The surface covered by our binder was a patch of strands, helices and loops, partly greasy and partly charged, on a thioesterase domain-containing protein from Burkholderiaceae. Everything said here about structures and binding came from computation, with nothing measured.

The target was this: MYRMNEPVSRPAPPDAVDDTPPDGFVRMATNGGFTAQLGTLYWHAERRAVGIRLGACHLNHLSIPHGGLLATLADTAIGIVLNRESGAKQQSVTAHLSLDYLNTARAGDWIEAQVDVDKMGARLHFATCRLMSGERCLLKANATFAVVRPR

We began with this nanobody, numbered sequentially along the chain: DVQLVESGGGLVQPGGSLRLSCAASGRTSRIIAMGWFRQAPGKEREFVVAIELVGYTYDAVSLEGRFTISRDNAKNTVYLQINSLRPEDTAVYYCASATEKSLKNYNRPEDFDYWGQGTLVTVSS

Predicted structure:
Amino acid sequence: MYRMNEPVSRPAPPDAVDDTPPDGFVRMATNGGFTAQLGTLYWHAERRAVGIRLGACHLNHLSIPHGGLLATLADTAIGIVLNRESGAKQQSVTAHLSLDYLNTARAGDWIEAQVDVDKMGARLHFATCRLMSGERCLLKANATFAVVRPR
Amino acid sequence: DVQLVESGGGLVQPGGSLRLSCAASGRTSRIIAMGWFRQAPGKEREFVVAIELVGYTYDAVSLEGRFTISRDNAKNTVYLQINSLRPEDTAVYYCASATEKSLKNYNRPEDFDYWGQGTLVTVSS
């Protein structure tokens, strides 16, 4: 739980934000939908990770990451990894997403949504995701995705 | 199994635009990703942009979004749109395709199985 009645710490200067990703990440092109409103996302196949550089536009009124932004990042990362693990042959949709918010972050922080695939069944896929900034875990997600039948 | 033919290279002035094409033939049903690399004189082959069958695309951060890949599904063709050309963009541009299923970024030459012969882009003042 964040301390809501303490003064908001000084945010990182927005003009000084370094948006260079760590080695091994590639930039994902935005598709113009809801995910595009997150800004630039980065992908690392070997880590099964989606990354983002936290900016001022991602913060809530307390100058910490908006809970909805973090949830969207986790959901998006899980969806990407499950699609890649199926060989891009199965589409799935979120059926359940539970989130524990553990720590906060600041503008300028690099956040990685690291996904573990727990089980890929015929009708349901199960995965977990941890949002990490360095060694600090910001959020833990558990998800169930439902396979969408083709046609 | 897969043959790739690039076209559209040529001489352009700084600030100009160019569209390269890469037509795939042969066993194209096995293609899961296609991409563009470039090689300037005296330098290593460099990742530019890639596209997966599922529709995700990736590009090199250092190129600042000036390079866009698109795909014509009906023709098994990918295009590279190059905008705001600079002299440092002078290079031979290579098309590549991947047919193996694995977890890859598609940003390294070893991630791809088949290569075209390249098309030269020259940017001069």
């Amino acid at each position: 739980m964040y301390r809501m009645n303490e003064p908001v710490s000084r945010p990182a200067p927005p003009d000084a934000v370094d948006d260079t990703p760590p080695d091994g990440f590639v930039r994902m092109a935005t598709n113009g939908g809801f995910t595009a409103q997150l800004g630039t996302l980065y992908w690392h196949a070997e880590r099964r990770a989606v990354g983002i550089r936290l900016g001022a536009c991602h913060l809530n009124h307390l100058s910490i990451p908006h809970g909805g932004l973090l949830a969207t990042l986790a959901d998006t990362a899980i969806g990407i990894v499950l699609n890649r693990e199926s060989g891009a042959k199965q589409q799935s949709v979120t059926a359940h997403l539970s989130l524990d918010y553990l720590n906060t972050a600041r503008a300028g922080d690099w956040i990685e949504a690291q996904v573990d695939v727990d089980k890929m069944g015929a009708r349901l896929h199960f995965a977990t995701c941890r949002l990490m900034s360095g060694e600090r875990c910001l959020l833990k997600a558990n998800a169930t995705f439902a396979v969408v039948r083709p046609r | 199994d897969v043959q790739l033919v690039e076209s559209g290279g040529g001489l352009v002035q700084p600030g100009g635009s160019l569209r390269l094409s890469c037509a795939a033939s042969g066993r194209t049903s096995r293609i899961i990703a296609m991409g563009w690399f470039r090689q300037a004189p005296g330098k290593e082959r460099e990742f530019v942009v890639a596209i997966e069958l599922v529709g995700y695309t990736y590009d090199a951060v250092s190129l600042e979004g000036r390079f866009t890949i698109s795909r014509d599904n009906a023709k098994n063709t990918v295009y590279l749109q190059i905008n705001s050309l600079r002299p440092e963009d002078t290079a031979v541009y290579y098309c590549a395709s991947a047919t193996e299923k694995s977890l890859k970024n598609y940003n390294r030459p070893e991630d791809f199985d088949y290569w075209g012969q390249g098309t030269l882009v020259t940017v001069s003042s």

The binder's CDR2 lay along a target strand, with T57 and D59 pairing backbone to backbone with the target's A29 and R27, while CDR3 reached the target's A45 and R84. Each mutant was built from, and compared with, the best design so far, the incumbent.

We started with N107->Y in CDR3, where asparagine had rested on the target's V26. The mutation was classified as affinity-enhancing in the prediction, and the mutant became the incumbent. Tyrosine kept V26, reached A45 and hydrogen-bonded to its backbone, while the binder's F47 and V61 closed onto V26. Better burial of that valine probably outweighed the backbone hydrogen bonds that the binder's N105 lost.

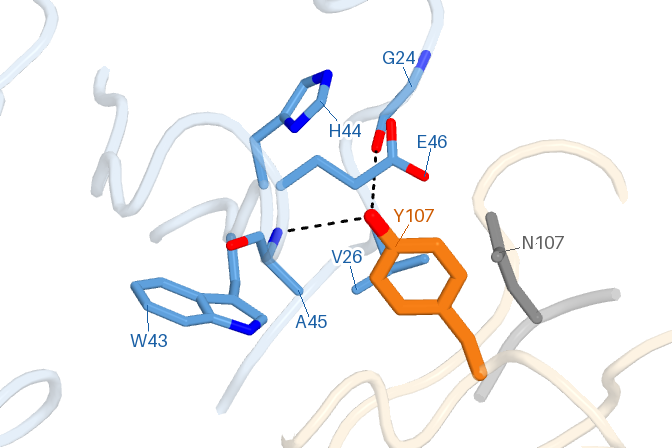
N107->Y near the target's V26, W43 and A45, with the old side chain gray, the new one orange and target residues blue. Dashes in these pictures mark polar contacts in a single prediction; only those that persist from model to model count as bonds in the text.

Next came L53->R in CDR2, where leucine had made no lasting contact. Computationally, this binder compared favorably with the incumbent and replaced it. Arginine only grazed the target's A88 and K89, but the binder's E52, V54 and Y56 all engaged the target's N83, so the benefit may have been indirect.

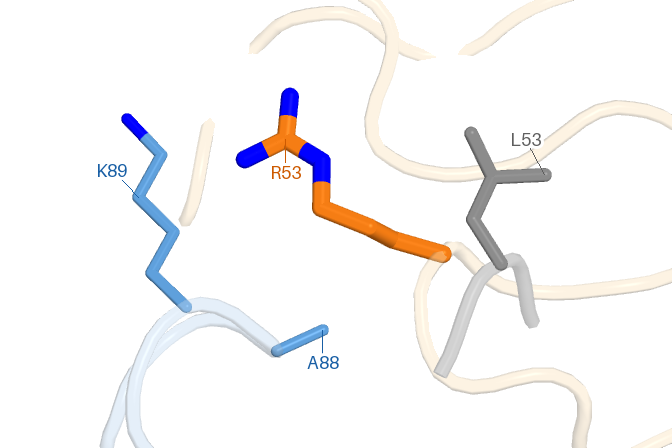
L53->R beside the target's A88 and K89.

We then combined Y56->L, K101->Y and L103->Q. In CDR2, Y56 had covered the target's M28, T30, I80 and N83; in CDR3, K101 had touched G87 and L103 had touched E85. This variant was predicted to be a far weaker binder than the incumbent. It had no reliable pose, and this mutant alone could not tell us which mutation was responsible.

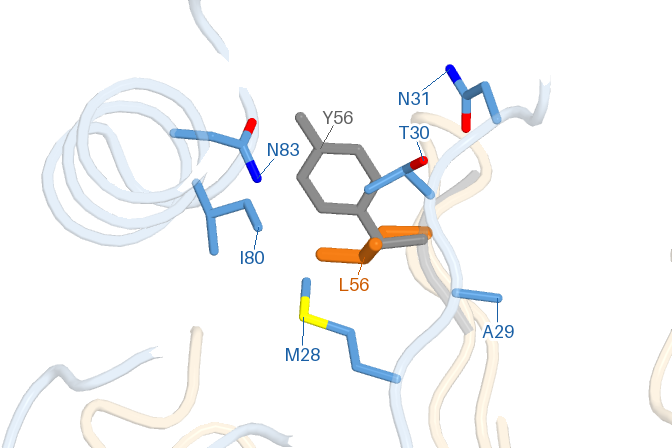
Y56->L, laid onto the incumbent's pose, near the target's M28, T30, I80 and N83.

Y107->D exchanged the ring that spanned the target's V26 and A45 for a short acid. With this mutation, the complex was expected to be much less stable. Aspartate still touched V26 but fell short of A45, and the binder's V61 left V26. In this pose, a charge was probably a poor substitute for a ring covering the valine.

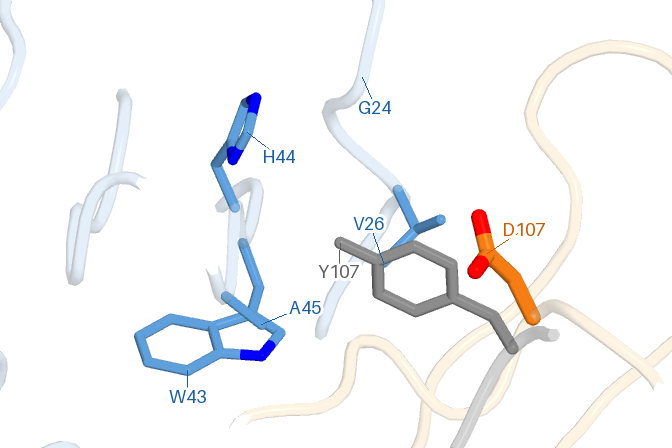
Y107->D near the target's V26 and A45.

K101->Y by itself replaced the lysine lying against the target's G87. The prediction classed it as strongly affinity-reducing. No dependable pose emerged; perhaps a rigid ring did not fit beside that loop. This mutation could have sufficed to sink the earlier triple mutant.

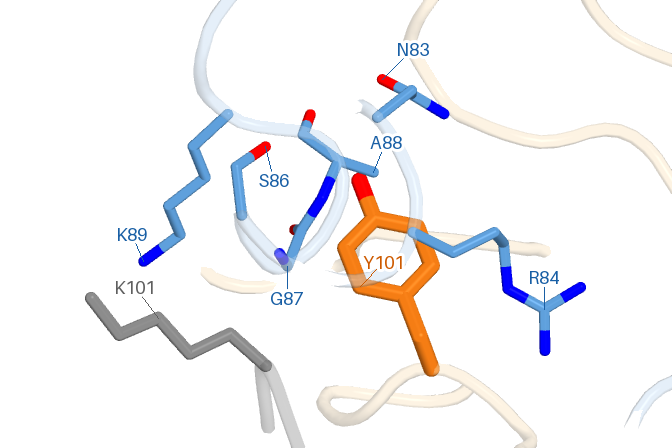
K101->Y, laid onto the incumbent's pose, near the target's G87, A88 and K89.

K104->R altered a CDR3 residue whose backbone hydrogen-bonded to the target's R84. In the calculation, this binder compared very unfavorably with the incumbent. The hydrogen bond survived, and only the binder's F47 contact with V26 went missing, so the contacts did not explain a penalty this large.

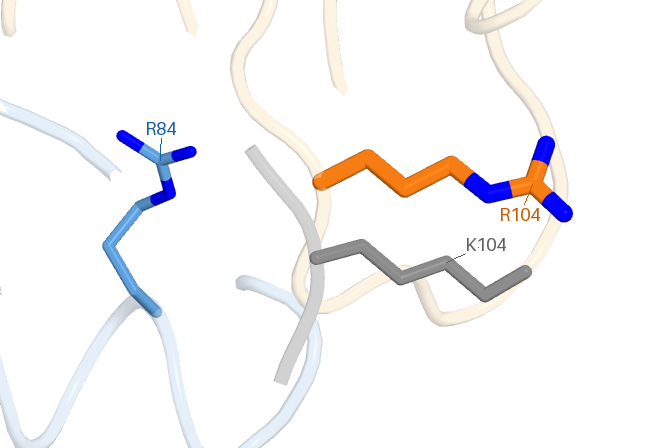
K104->R beside the target's R84.

Y56->L, L103->Q and K104->R together changed the residues on the target's M28 and I80 patch, on E85 and on R84, respectively. The variant was modelled as a much weaker binder than the incumbent. It found no convincing pose, and since K104->R had been costly alone, we learned little about its companions.

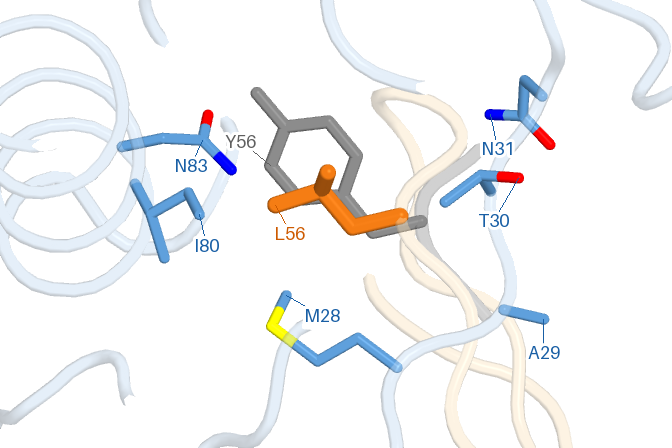
Y56->L near the target's M28, T30, I80 and N83.

Y56->L alone removed the ring from the target's M28, T30, I80 and N83. The resulting complex was predicted to be less stable. Leucine retained only T30 and I80. The binder's R53 gained a hydrogen bond to the A88 backbone, but its E52 lost N83, L103 lost E85, and Y107 stopped packing against A45. The smaller side chain apparently underfilled the patch in this pose.

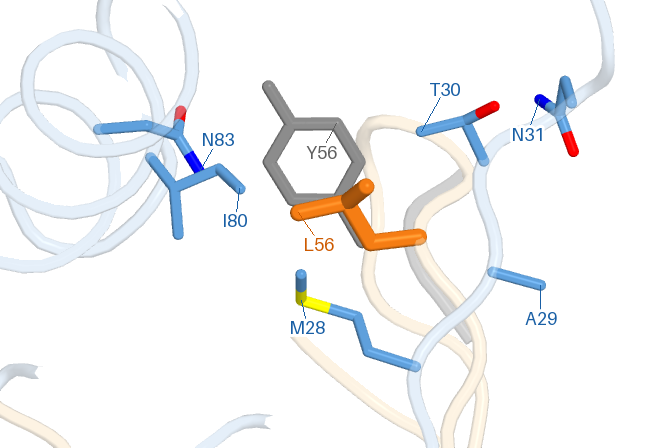
Y56->L against the target's T30 and I80, with M28 and N83 nearby.

Another mutant joined R53->L, Y56->F and Y107->F, removing the arginine near the target's A88 and the hydroxyls of the tyrosines on I80 and A45. Its computed classification was strongly affinity-reducing. F56 kept M28, T30 and I80, and F107 lay on V26 and W43 without the hydrogen bond to A45. L53 made no lasting contact, and the binder's E52, V54 and F56 all let go of N83. Those polar groups may have helped seat the loops, though we could not divide the blame.

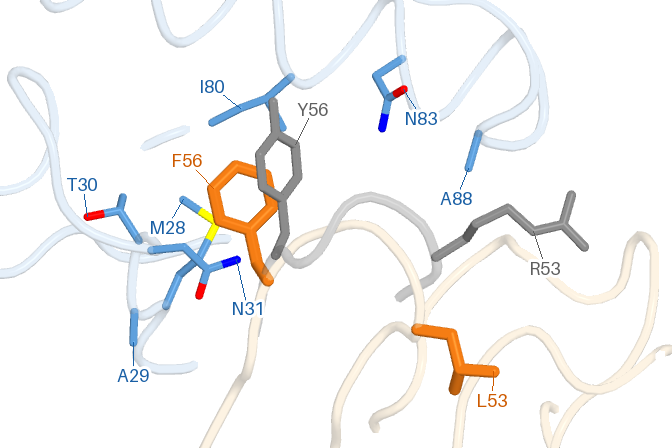
Y56->F and R53->L near the target's M28, I80, N83 and A88.

We also tried Y58->D, D59->N and Y107->N. Y58 had covered the target's V26, M28 and W43, D59 had formed a salt bridge with R27, and Y107 had spanned V26 and A45. Computationally, this binder fared far worse than the incumbent. No trustworthy pose remained, plausibly because aromatic cover and a charge pair disappeared together.

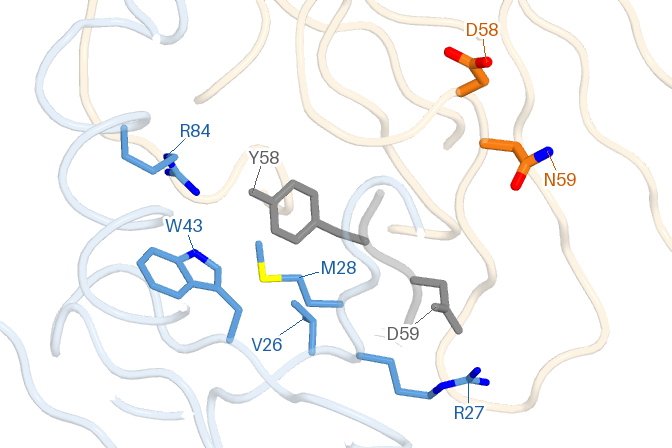
Y58->D and D59->N, laid onto the incumbent's pose, near the target's V26, R27, M28 and W43.

E52->P replaced the CDR2 glutamate that hydrogen-bonded to the target's N83. The variant was predicted to bind much more weakly than the incumbent. Its placement was uncertain. Proline offers no polar side chain and restricts the backbone, and either might have unsettled the loop.

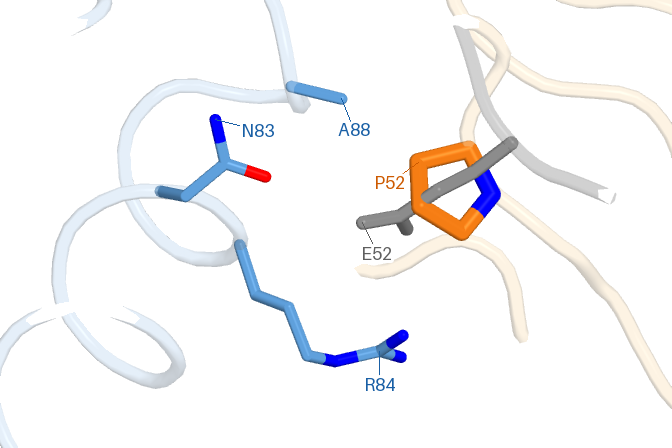
E52->P near the target's N83, R84 and A88.

K101->N returned us to the lysine on the target's G87. This complex was expected to be about as stable as before, and the incumbent stayed. Asparagine made no persistent contact, while the binder's R53 bonded to the A88 backbone and its Y56 left N83. Lysine thus seemed dispensable, suggesting that tyrosine's trouble had been bulk or shape.

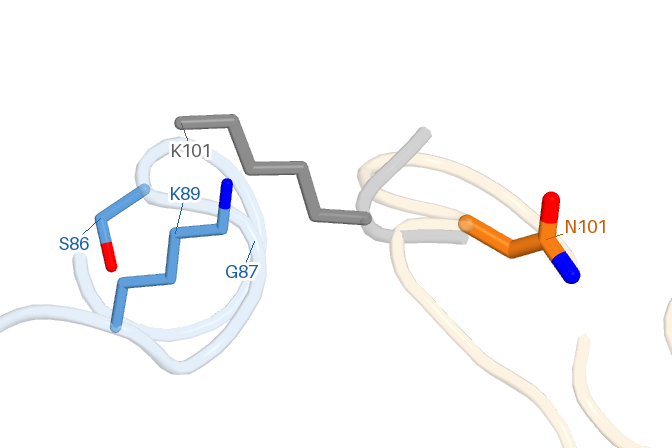
K101->N near the target's S86, G87 and K89.

Y107->N restored the original residue in place of the ring on the target's V26 and A45. The prediction marked it as affinity-reducing. Asparagine touched only V26, and the binder's F47 and V61 withdrew from that valine, supporting the idea that tyrosine organized this cluster.

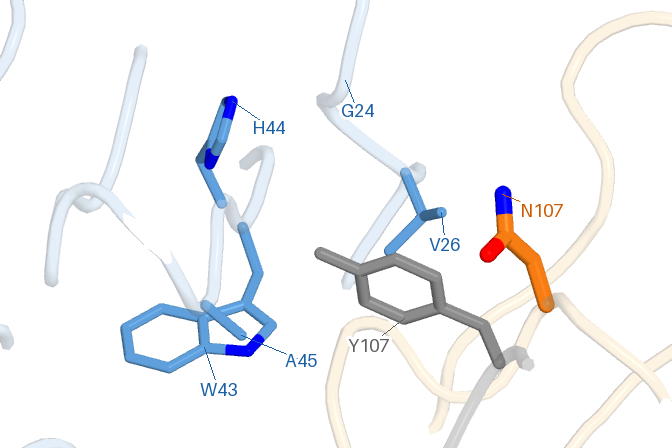
Y107->N near the target's V26 and A45.

Then we combined Y56->L, L103->Q and Y107->D, at the residues touching the target's M28 and I80 patch, E85, and V26 and A45, respectively. Computationally, this binder bound better than the incumbent and took its place. The pose shifted. L56 now sat on W43 and I80, Q103 paired backbone to backbone with the target's E46, and D107 touched V26. The binder's V54 gained a backbone hydrogen bond to N83 and nestled against R84 and G87, although its F47 left V26 and its Y58 left M28. Two of these mutations had hurt separately, so the new seating probably changed what those positions needed. L103->Q was never tested alone and could not be given the credit.

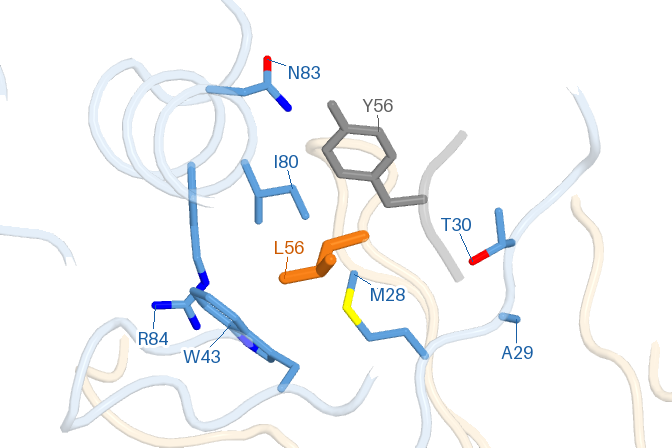
Y56->L near the target's W43 and I80.

From there we made L56->Q, T57->Y and N105->W. L56 had lain on the target's W43 and I80, T57 had paired with A29, and N105 had hydrogen-bonded to the backbone of G24, W43 and A45. This variant was predicted to be a far weaker binder than the incumbent. No credible pose was found. Polarity on a greasy patch, or bulk at either hydrogen-bonding site, could have been responsible.

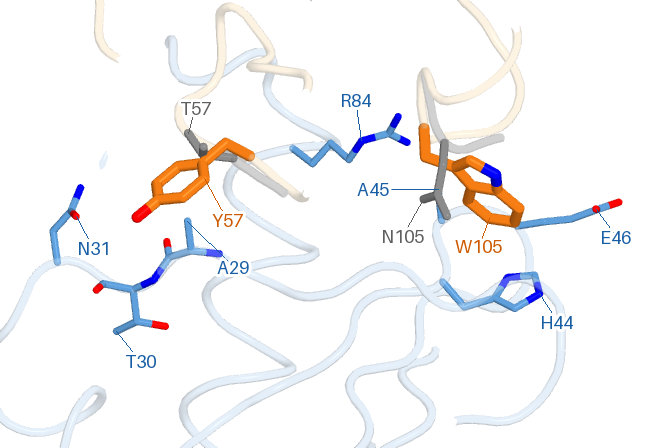
N105->W and T57->Y, laid onto the incumbent's pose, near the target's A29, H44 and A45.

The best design overall carried L53->R, Y56->L, L103->Q and N107->D relative to the start. It was predicted to bind far better than the starting nanobody, with a confidently modelled interface.

Its sequence was this: DVQLVESGGGLVQPGGSLRLSCAASGRTSRIIAMGWFRQAPGKEREFVVAIERVGLTYDAVSLEGRFTISRDNAKNTVYLQINSLRPEDTAVYYCASATEKSQKNYDRPEDFDYWGQGTLVTVSS

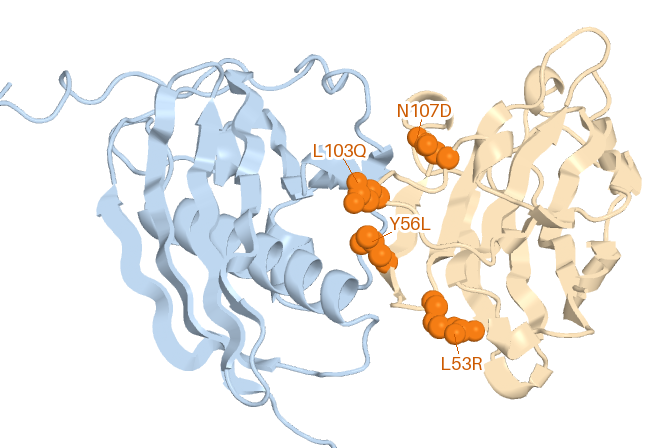
The final complex, with the target pale blue, the binder pale orange and the side chains that differ from the start as orange spheres.

So what did this target want? The predictions favored backbone pairing with its R27 and A29 through binder positions 59 and 57, with acids at 59 and 52 to meet its R27 and R84. They favored hydrophobic cover for its V26, W43 and I80, supplied by the binder's Y58, V61 and L56, along with V54 against the R84 helix and a small hydrogen-bonding asparagine at 105. Arginine at 53 helped, perhaps indirectly.

Binder positions 56 and 107 depended on context: tyrosines suited the earlier pose, while leucine and aspartate were favored only together and alongside Q103. The predictions argued against making either of those swaps alone, and against proline at 52, tyrosine at 101 and arginine at 104.